Biochemist: The target is a bacterial Roadblock/LAMTOR2 domain-containing protein, possibly just one domain of it: MSFINILKELTHVSGATGAVMLDWEGEIVADYSTSEGLELDLIGAHHGIILDIIKEAAACHYDGHKAHSNGLRVSSVIISTGGLRLIISTLKDNYYLVVTMPRSKGLASRAAYNSGKAVMKLEKEMG

The starting design is a 67-residue minibinder: KIIKATLKIKKSKDNILVPEFDFDDATLEEIEVIFKKYMKDAIIEALDELDEEGESTKELPLTFDLN

Predicted structure:
Amino acid sequence: MSFINILKELTHVSGATGAVMLDWEGEIVADYSTSEGLELDLIGAHHGIILDIIKEAAACHYDGHKAHSNGLRVSSVIISTGGLRLIISTLKDNYYLVVTMPRSKGLASRAAYNSGKAVMKLEKEMG
Amino acid sequence: KIIKATLKIKKSKDNILVPEFDFDDATLEEIEVIFKKYMKDAIIEALDELDEEGESTKELPLTFDLN
């Protein structure tokens, strides 16, 4: 199954309007949208910064609590604003997946679940 | 401009973090500014509170002034 076909399937089963797979530099590897006019490349740039800041916060927290903690792993981030929801998921090799959907299309937990299944398929295709 | 948000943090038994941010009606550019300037410290504080209280879930209202 190709990267684009995995993203297309995700949009059909989850109600997502767009999905973008990005590499470690923020360059698009594959994308698919249902023609809702979302600027996926702009979202990719923003969420690279967002994910990095969250990972830094988790790392700083761990350093302050060494005696009592294991390291935290950020698997995904959910951002809702207005009628829009973004699910940003980590992939191996510092790639990542951004999924966009209308907020009205369901629960954040279900969107995270569907994104997680897509992550498993994408990582298998990456080898 | 004043932007309100809710941060929900859930820390799993496997130390996996999936934070949820619900911004009132912020643009993606405004969200990026908030993350660059304010959100790192807010997340650290929320994680510290979660550990001190011995809880696995924390939900915090946040307010940001972008002036």

Where do they meet?

Structural biologist: The binder's second strand pairs with the target's backbone from R73 to S80, while its helix lies across a helical face that includes target H46, I50, I54, A57 and H61. All structures and binding effects here are computed rather than measured. Each mutant is compared with the parent sequence, meaning the best design so far.

Biochemist: In which direction do V18N and F21N together push binding?

Structural biologist: Steeply downward, in the prediction. On the parent's pairing strand, V18 rests against target S76 and I78, and F21 against target I54, V77 and I79. The mutant cannot be placed reliably. Putting polar amides on a greasy surface is the likely problem, though neither mutation can be blamed alone.

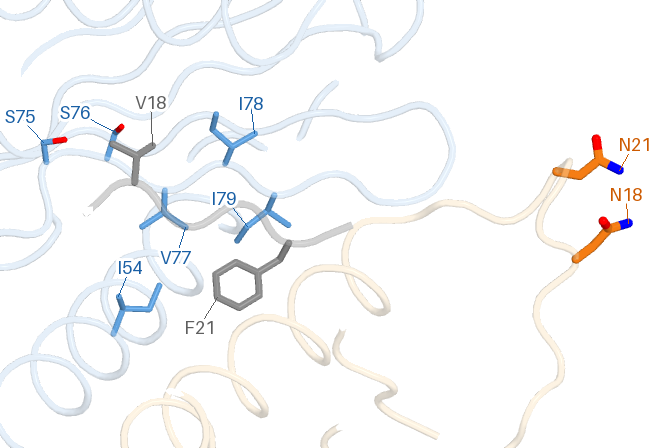
V18N and F21N are overlaid on the parent's pose near target I54, S76, V77, I78 and I79, with old side chains gray, new ones orange and target residues blue. Each close-up shows one of several predicted models, with close polar atoms joined by dashes; the text counts only contacts that most of the models share.

Biochemist: Rank L17F with D24N against the parent sequence: which binds more strongly?

Structural biologist: Neither; they are predicted to be equivalent. Strand residue 17 trades target V74 for I54 and L72 and loses its backbone hydrogen bond to target S75. In the binder's loop, N24 adds one to target G82. Gains and losses may cancel.

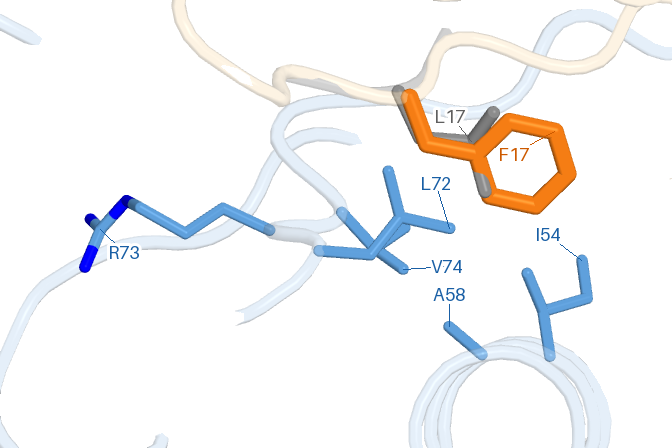
L17F is shown with target I54, L72, R73 and V74.

Biochemist: Are D25E and D48E likely to make the binder stickier?

Structural biologist: No, predicted binding is unchanged. Loop residue 25 only grazes the target either way. On the binder's helix, D48 hydrogen-bonds to target H61 and H65, whereas the longer E48 simply leans on H65, suggesting those bonds are dispensable.

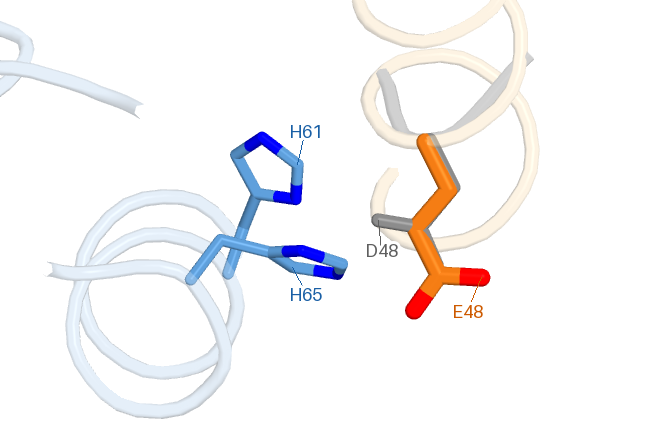
D48E is shown with target H61 and H65.

Biochemist: Does E53Q improve binding?

Structural biologist: No, it is modelled as roughly neutral. This position on the binder's helix makes no lasting target contact as either acid or amide, so its charge probably matters little.

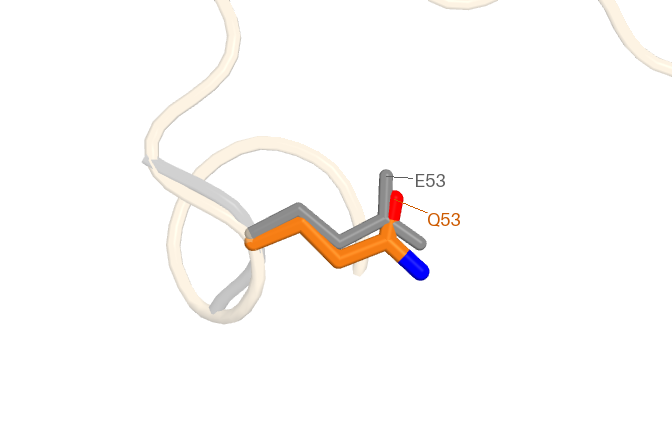
E53Q is shown with no target residue close enough to draw.

Biochemist: Should L47V be considered a downgrade?

Structural biologist: No, essentially a lateral move in predicted binding. Helix residue L47 touches target H61 and L72, while the shorter valine scarcely reaches L72. Other contacts rearrange, with binder L17 picking up target L72, which may compensate.

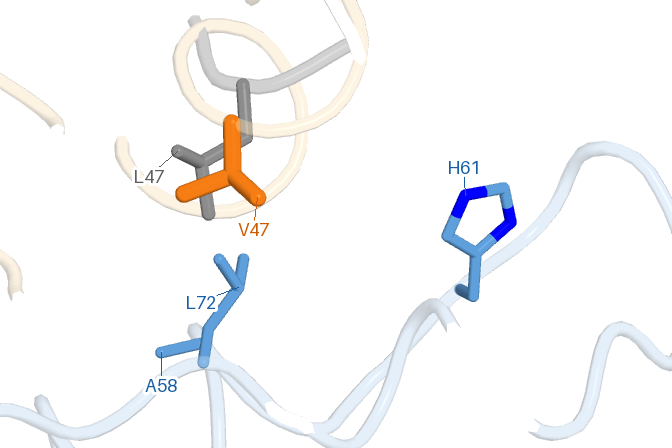
L47V is shown with target A58, H61 and L72.

Biochemist: Which way does L28E push binding?

Structural biologist: Upward, by prediction, so this mutant becomes the parent sequence. Near the start of the binder's helix, leucine rests on target H46; glutamate instead hydrogen-bonds to target H47. A few packing contacts disappear elsewhere, including binder P19 against target I54. A carboxylate plausibly suits this spot because histidines offer polar partners that leucine cannot use.

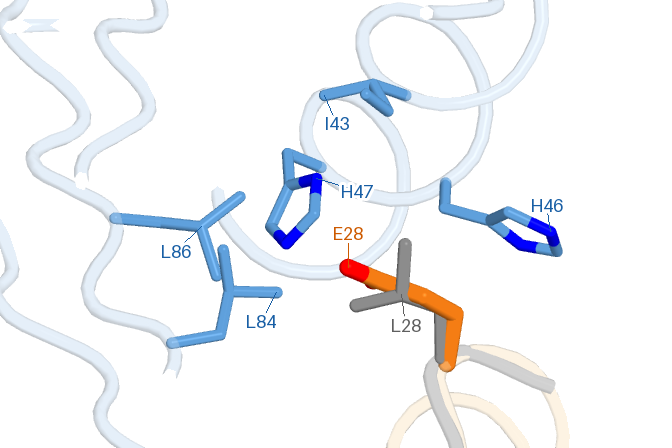
L28E is shown with target H46, H47, L84 and L86.

Biochemist: Which binds more strongly, N15T or the new parent sequence?

Structural biologist: The parent, according to the prediction. At the start of the pairing strand, N15 lies against target L72 and forms a backbone hydrogen bond with target R73. Threonine loses both. Its branching close to the backbone may disfavor the shape that pairing requires.

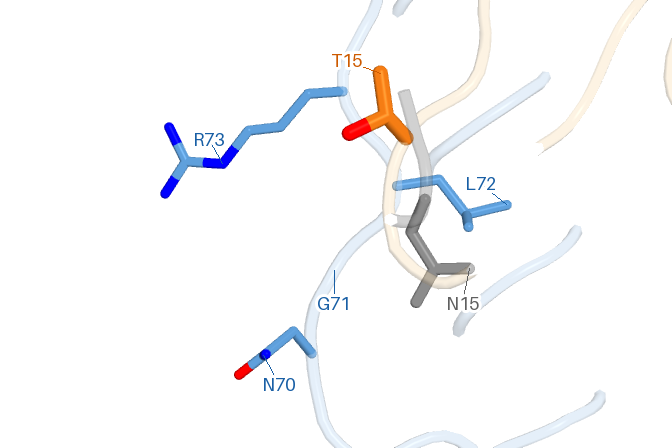
N15T is shown with target N70, G71, L72 and R73.

Biochemist: Is F21M likely to make the binder stickier?

Structural biologist: No, it is expected to be less sticky. Methionine keeps the backbone bonds to target I78 and S80 but loses the ring's packing against I54, V77 and I79. Binder E28 also loses its bond to target H47. Being hydrophobic seems insufficient here; the patch apparently prefers a broad, rigid side chain.

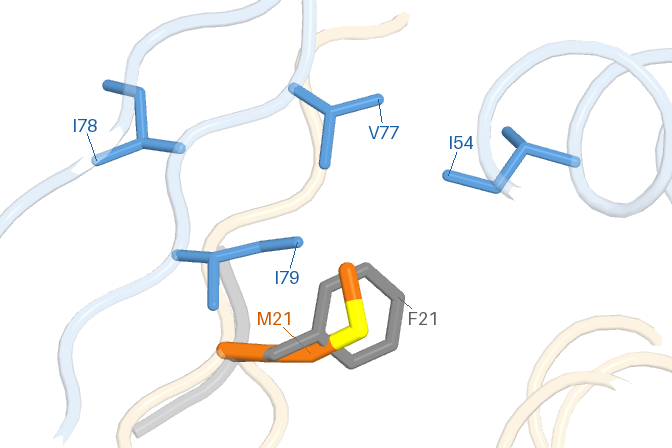
F21M is shown with target I54, V77, I78 and I79.

Biochemist: Does K11F improve binding?

Structural biologist: No, it makes predicted binding worse. On the binder's first strand, phenylalanine retains lysine's contact with target L72 and adds H68. Elsewhere contacts shuffle, and binder E28 loses its bond to target H47. The local contacts don't explain the decline.

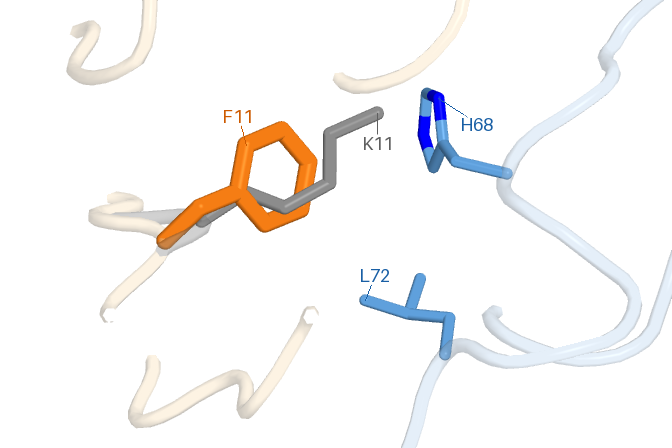
K11F is shown with target H68 and L72.

Biochemist: Is D22W with I44V a downgrade?

Structural biologist: No, it is computed to be a sideways step. Strand residue 22 exchanges a salt bridge with target R103 for packing on S80. Shortening helix residue 44 keeps target A57 but gives up C60. Neither lost contact looks essential in this combination.

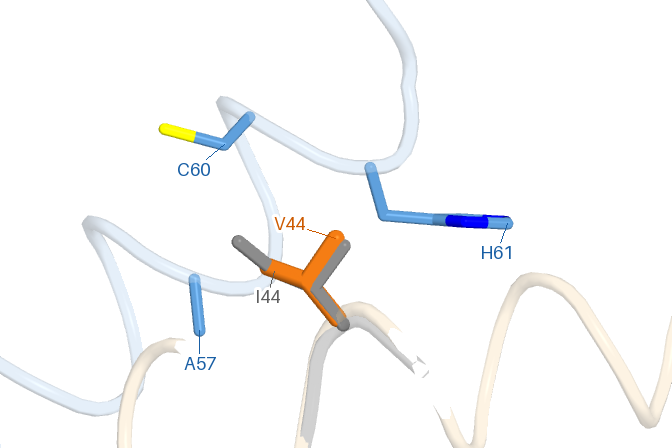
I44V is shown with target A57, C60 and H61.

Biochemist: In which direction does L17Y move binding?

Structural biologist: Downward, in the model. Tyrosine preserves the strand's backbone bonds to target R73 and S75 and its contact with V74, and adds I54 and A58. Since phenylalanine was tolerated alongside D24N, the cost may lie in placing a hydroxyl among nonpolar side chains.

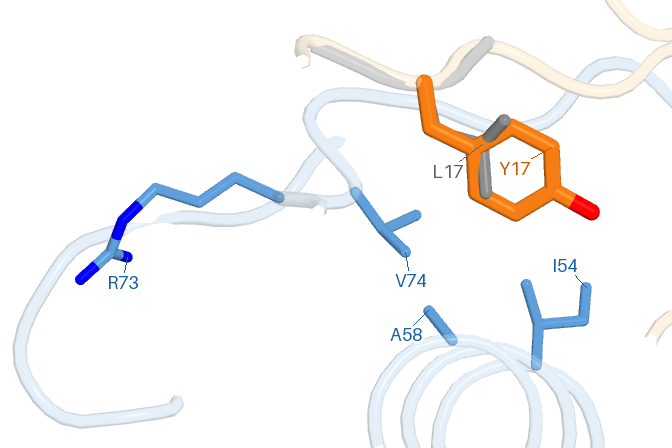
L17Y is shown with target I54, A58, R73 and V74.

Biochemist: How does N15Y with D51K rank against the parent sequence?

Structural biologist: The parent is predicted to bind far more strongly. Y15 retains asparagine's contacts with target L72 and R73. On the binder's helix, K51 replaces a hydrogen bond to target H61 with packing on H61 and L72. The binder shifts, and its E32 loses target H46 and I49. Either the charge reversal or the bulky ring could be responsible.

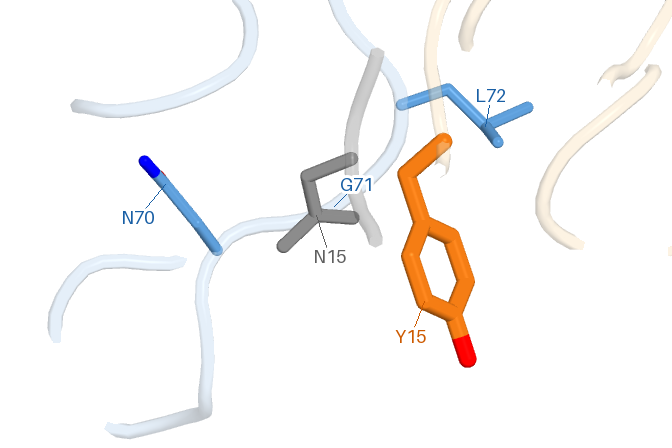
N15Y is shown with target N70, G71 and L72.

Biochemist: Would F35I make the binder stickier?

Structural biologist: No, less sticky is the prediction. From the binder's helix, F35 spans target I50, I53 and I54, while isoleucine reaches only I50. Binder F21 also loses packing, and L17 loses its backbone bond to target S75. The ring probably both covers the target helix and helps seat the binder's strand.

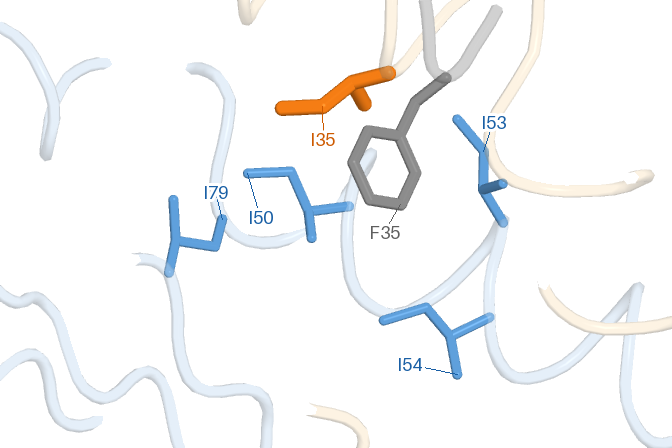
F35I is shown with target I50, I53, I54 and I79.

Biochemist: Does K36P improve binding?

Structural biologist: No, modelled binding gets worse. Lysine only brushes target I49 and I53, and proline actually settles against I53. But proline lacks the backbone NH that a helix needs, so strain in the binder's helix may outweigh that contact.

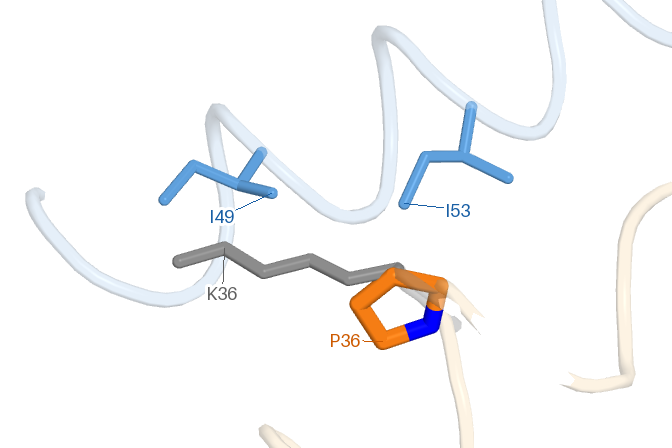
K36P is shown with target I49 and I53.

Biochemist: Should E32L with E55K count as a downgrade?

Structural biologist: No, it is a predicted upgrade, and both mutations join L28E in the parent sequence. Helix residue E32 hydrogen-bonds to target H46 and touches I49; leucine packs against both, plausibly covering them without the cost of burying a charge. Loop residue 55 makes no persistent target contact before or after. That points toward E32L, but no mutant separates the two.

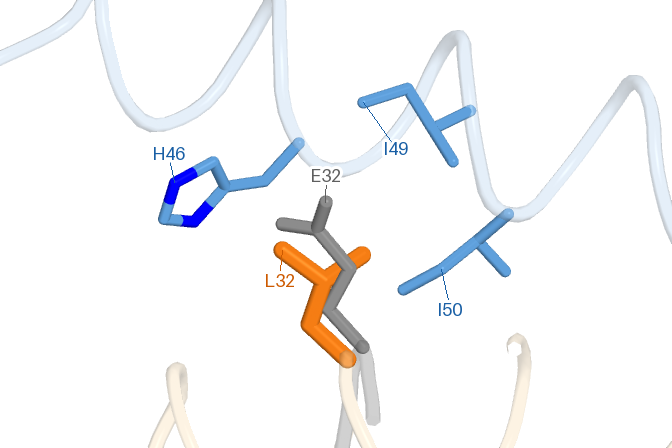
E32L is shown with target H46, I49 and I50.

Biochemist: Which way does N15G push binding?

Structural biologist: Nowhere; the prediction stays put. Glycine gives up packing on target L72 but keeps the backbone bond to R73 that threonine lost. Backbone geometry may therefore matter more than side-chain contact at binder position 15.

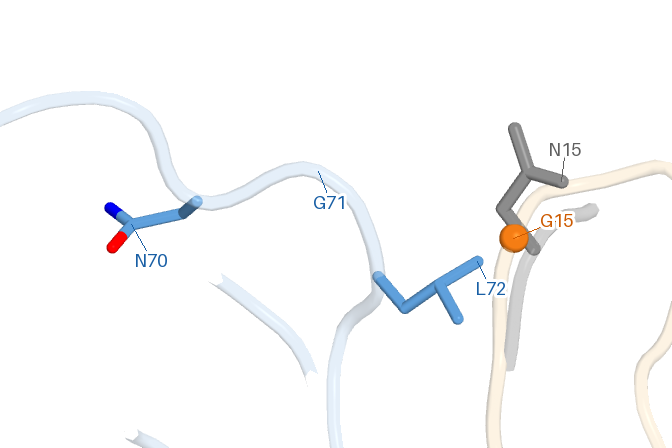
N15G is shown with target N70, G71 and L72.

Biochemist: Which binds more strongly, E28R or the parent sequence?

Structural biologist: The parent, as modelled. Its E28 now only skims target H46, H47, L84 and L86, while arginine reaches target L42. Glutamate has outperformed both leucine and arginine, suggesting a preference for negative charge here, even though its hydrogen bond to target H47 does not persist.

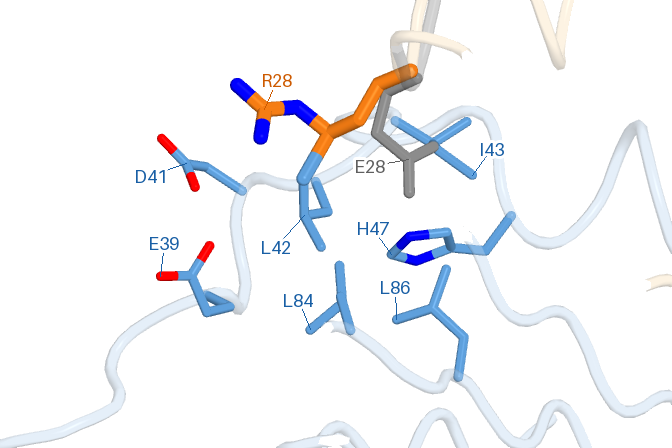
E28R is shown with target L42, H47, L84 and L86.

Biochemist: Is P19F likely to make the binder stickier?

Structural biologist: Yes, it is predicted to be stickier, and it enters the parent sequence. In the pairing strand, proline touches target V77 and makes a backbone bond to I78. Phenylalanine keeps both, adds packing on target I54 and V74, and forms another backbone bond, to S76. Target L72 meanwhile loses binder L47 and gains L17. The likely benefit is twofold: a ring to fill the hydrophobic patch and a backbone NH for pairing.

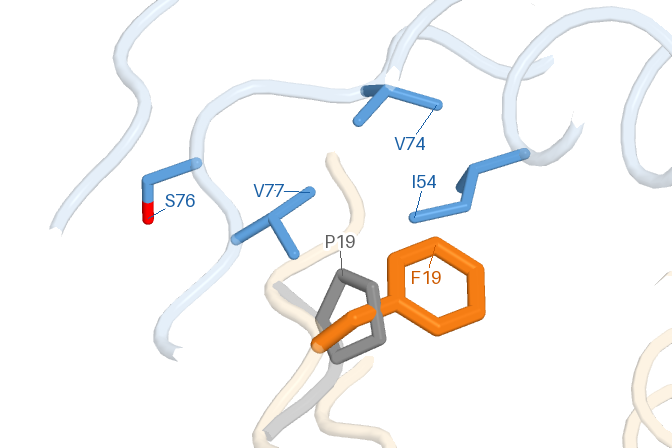
P19F is shown with target I54, V74, S76 and V77.

Biochemist: Does K36R improve binding?

Structural biologist: No, the computed effect is roughly neutral. Both side chains are long, positive and comfortable in a helix, and both make only glancing contact with target I49 and I53.

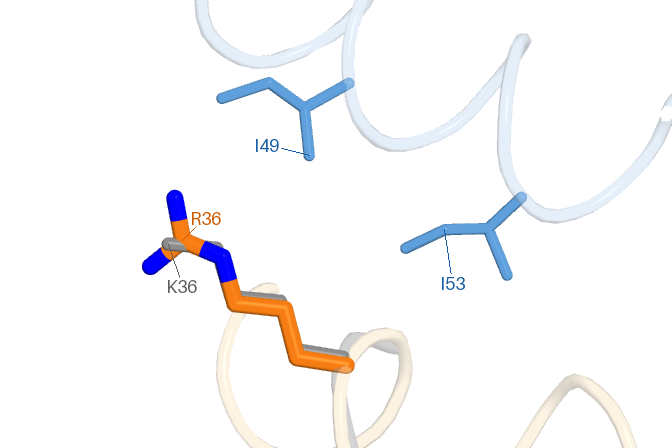
K36R is shown with target I49 and I53.

Biochemist: Which design comes out best overall?

Structural biologist: The one carrying P19F, L28E, E32L and E55K. It is predicted to bind far better than the starting design, and its interface is modelled with confidence: KIIKATLKIKKSKDNILVFEFDFDDATEEEILVIFKKYMKDAIIEALDELDEEGKSTKELPLTFDLN

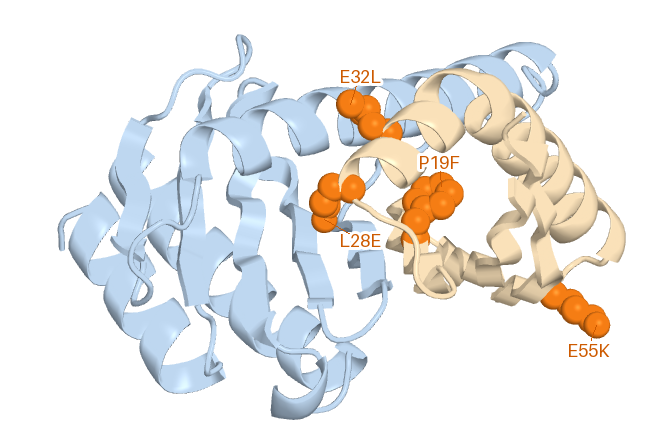
The final complex is shown with the target pale blue, the binder pale orange and the side chains from P19F, L28E, E32L and E55K as orange spheres.

Biochemist: What does this target want from a binder?

Structural biologist: The predictions favor a strand that pairs with target R73, S75, S76, I78 and S80, backed by a helix that covers the neighboring hydrophobic face. Phenylalanines at binder positions 19, 21 and 35 appear to carry the core, converging on target I54. Near target H46 and H47, the favored binder residues are glutamate at 28 and leucine at 32, the latter tested only with E55K. Binder position 17 suits leucine and seems to accept phenylalanine, while 15 accepts asparagine or glycine. There appears to be more freedom at binder positions 22, 24, 25, 44, 47, 48 and 53, at least for the mutations tried.

In the binder, the predictions argue against replacing the rings at 21 and 35 with smaller side chains, making 18 and 21 polar together, or combining N15Y with D51K. They also disfavor threonine at 15, arginine at 28, and proline at 19 or 36. Added bulk has to fit its location: K11F and L17Y both touch more of the target, yet both are predicted to bind less well.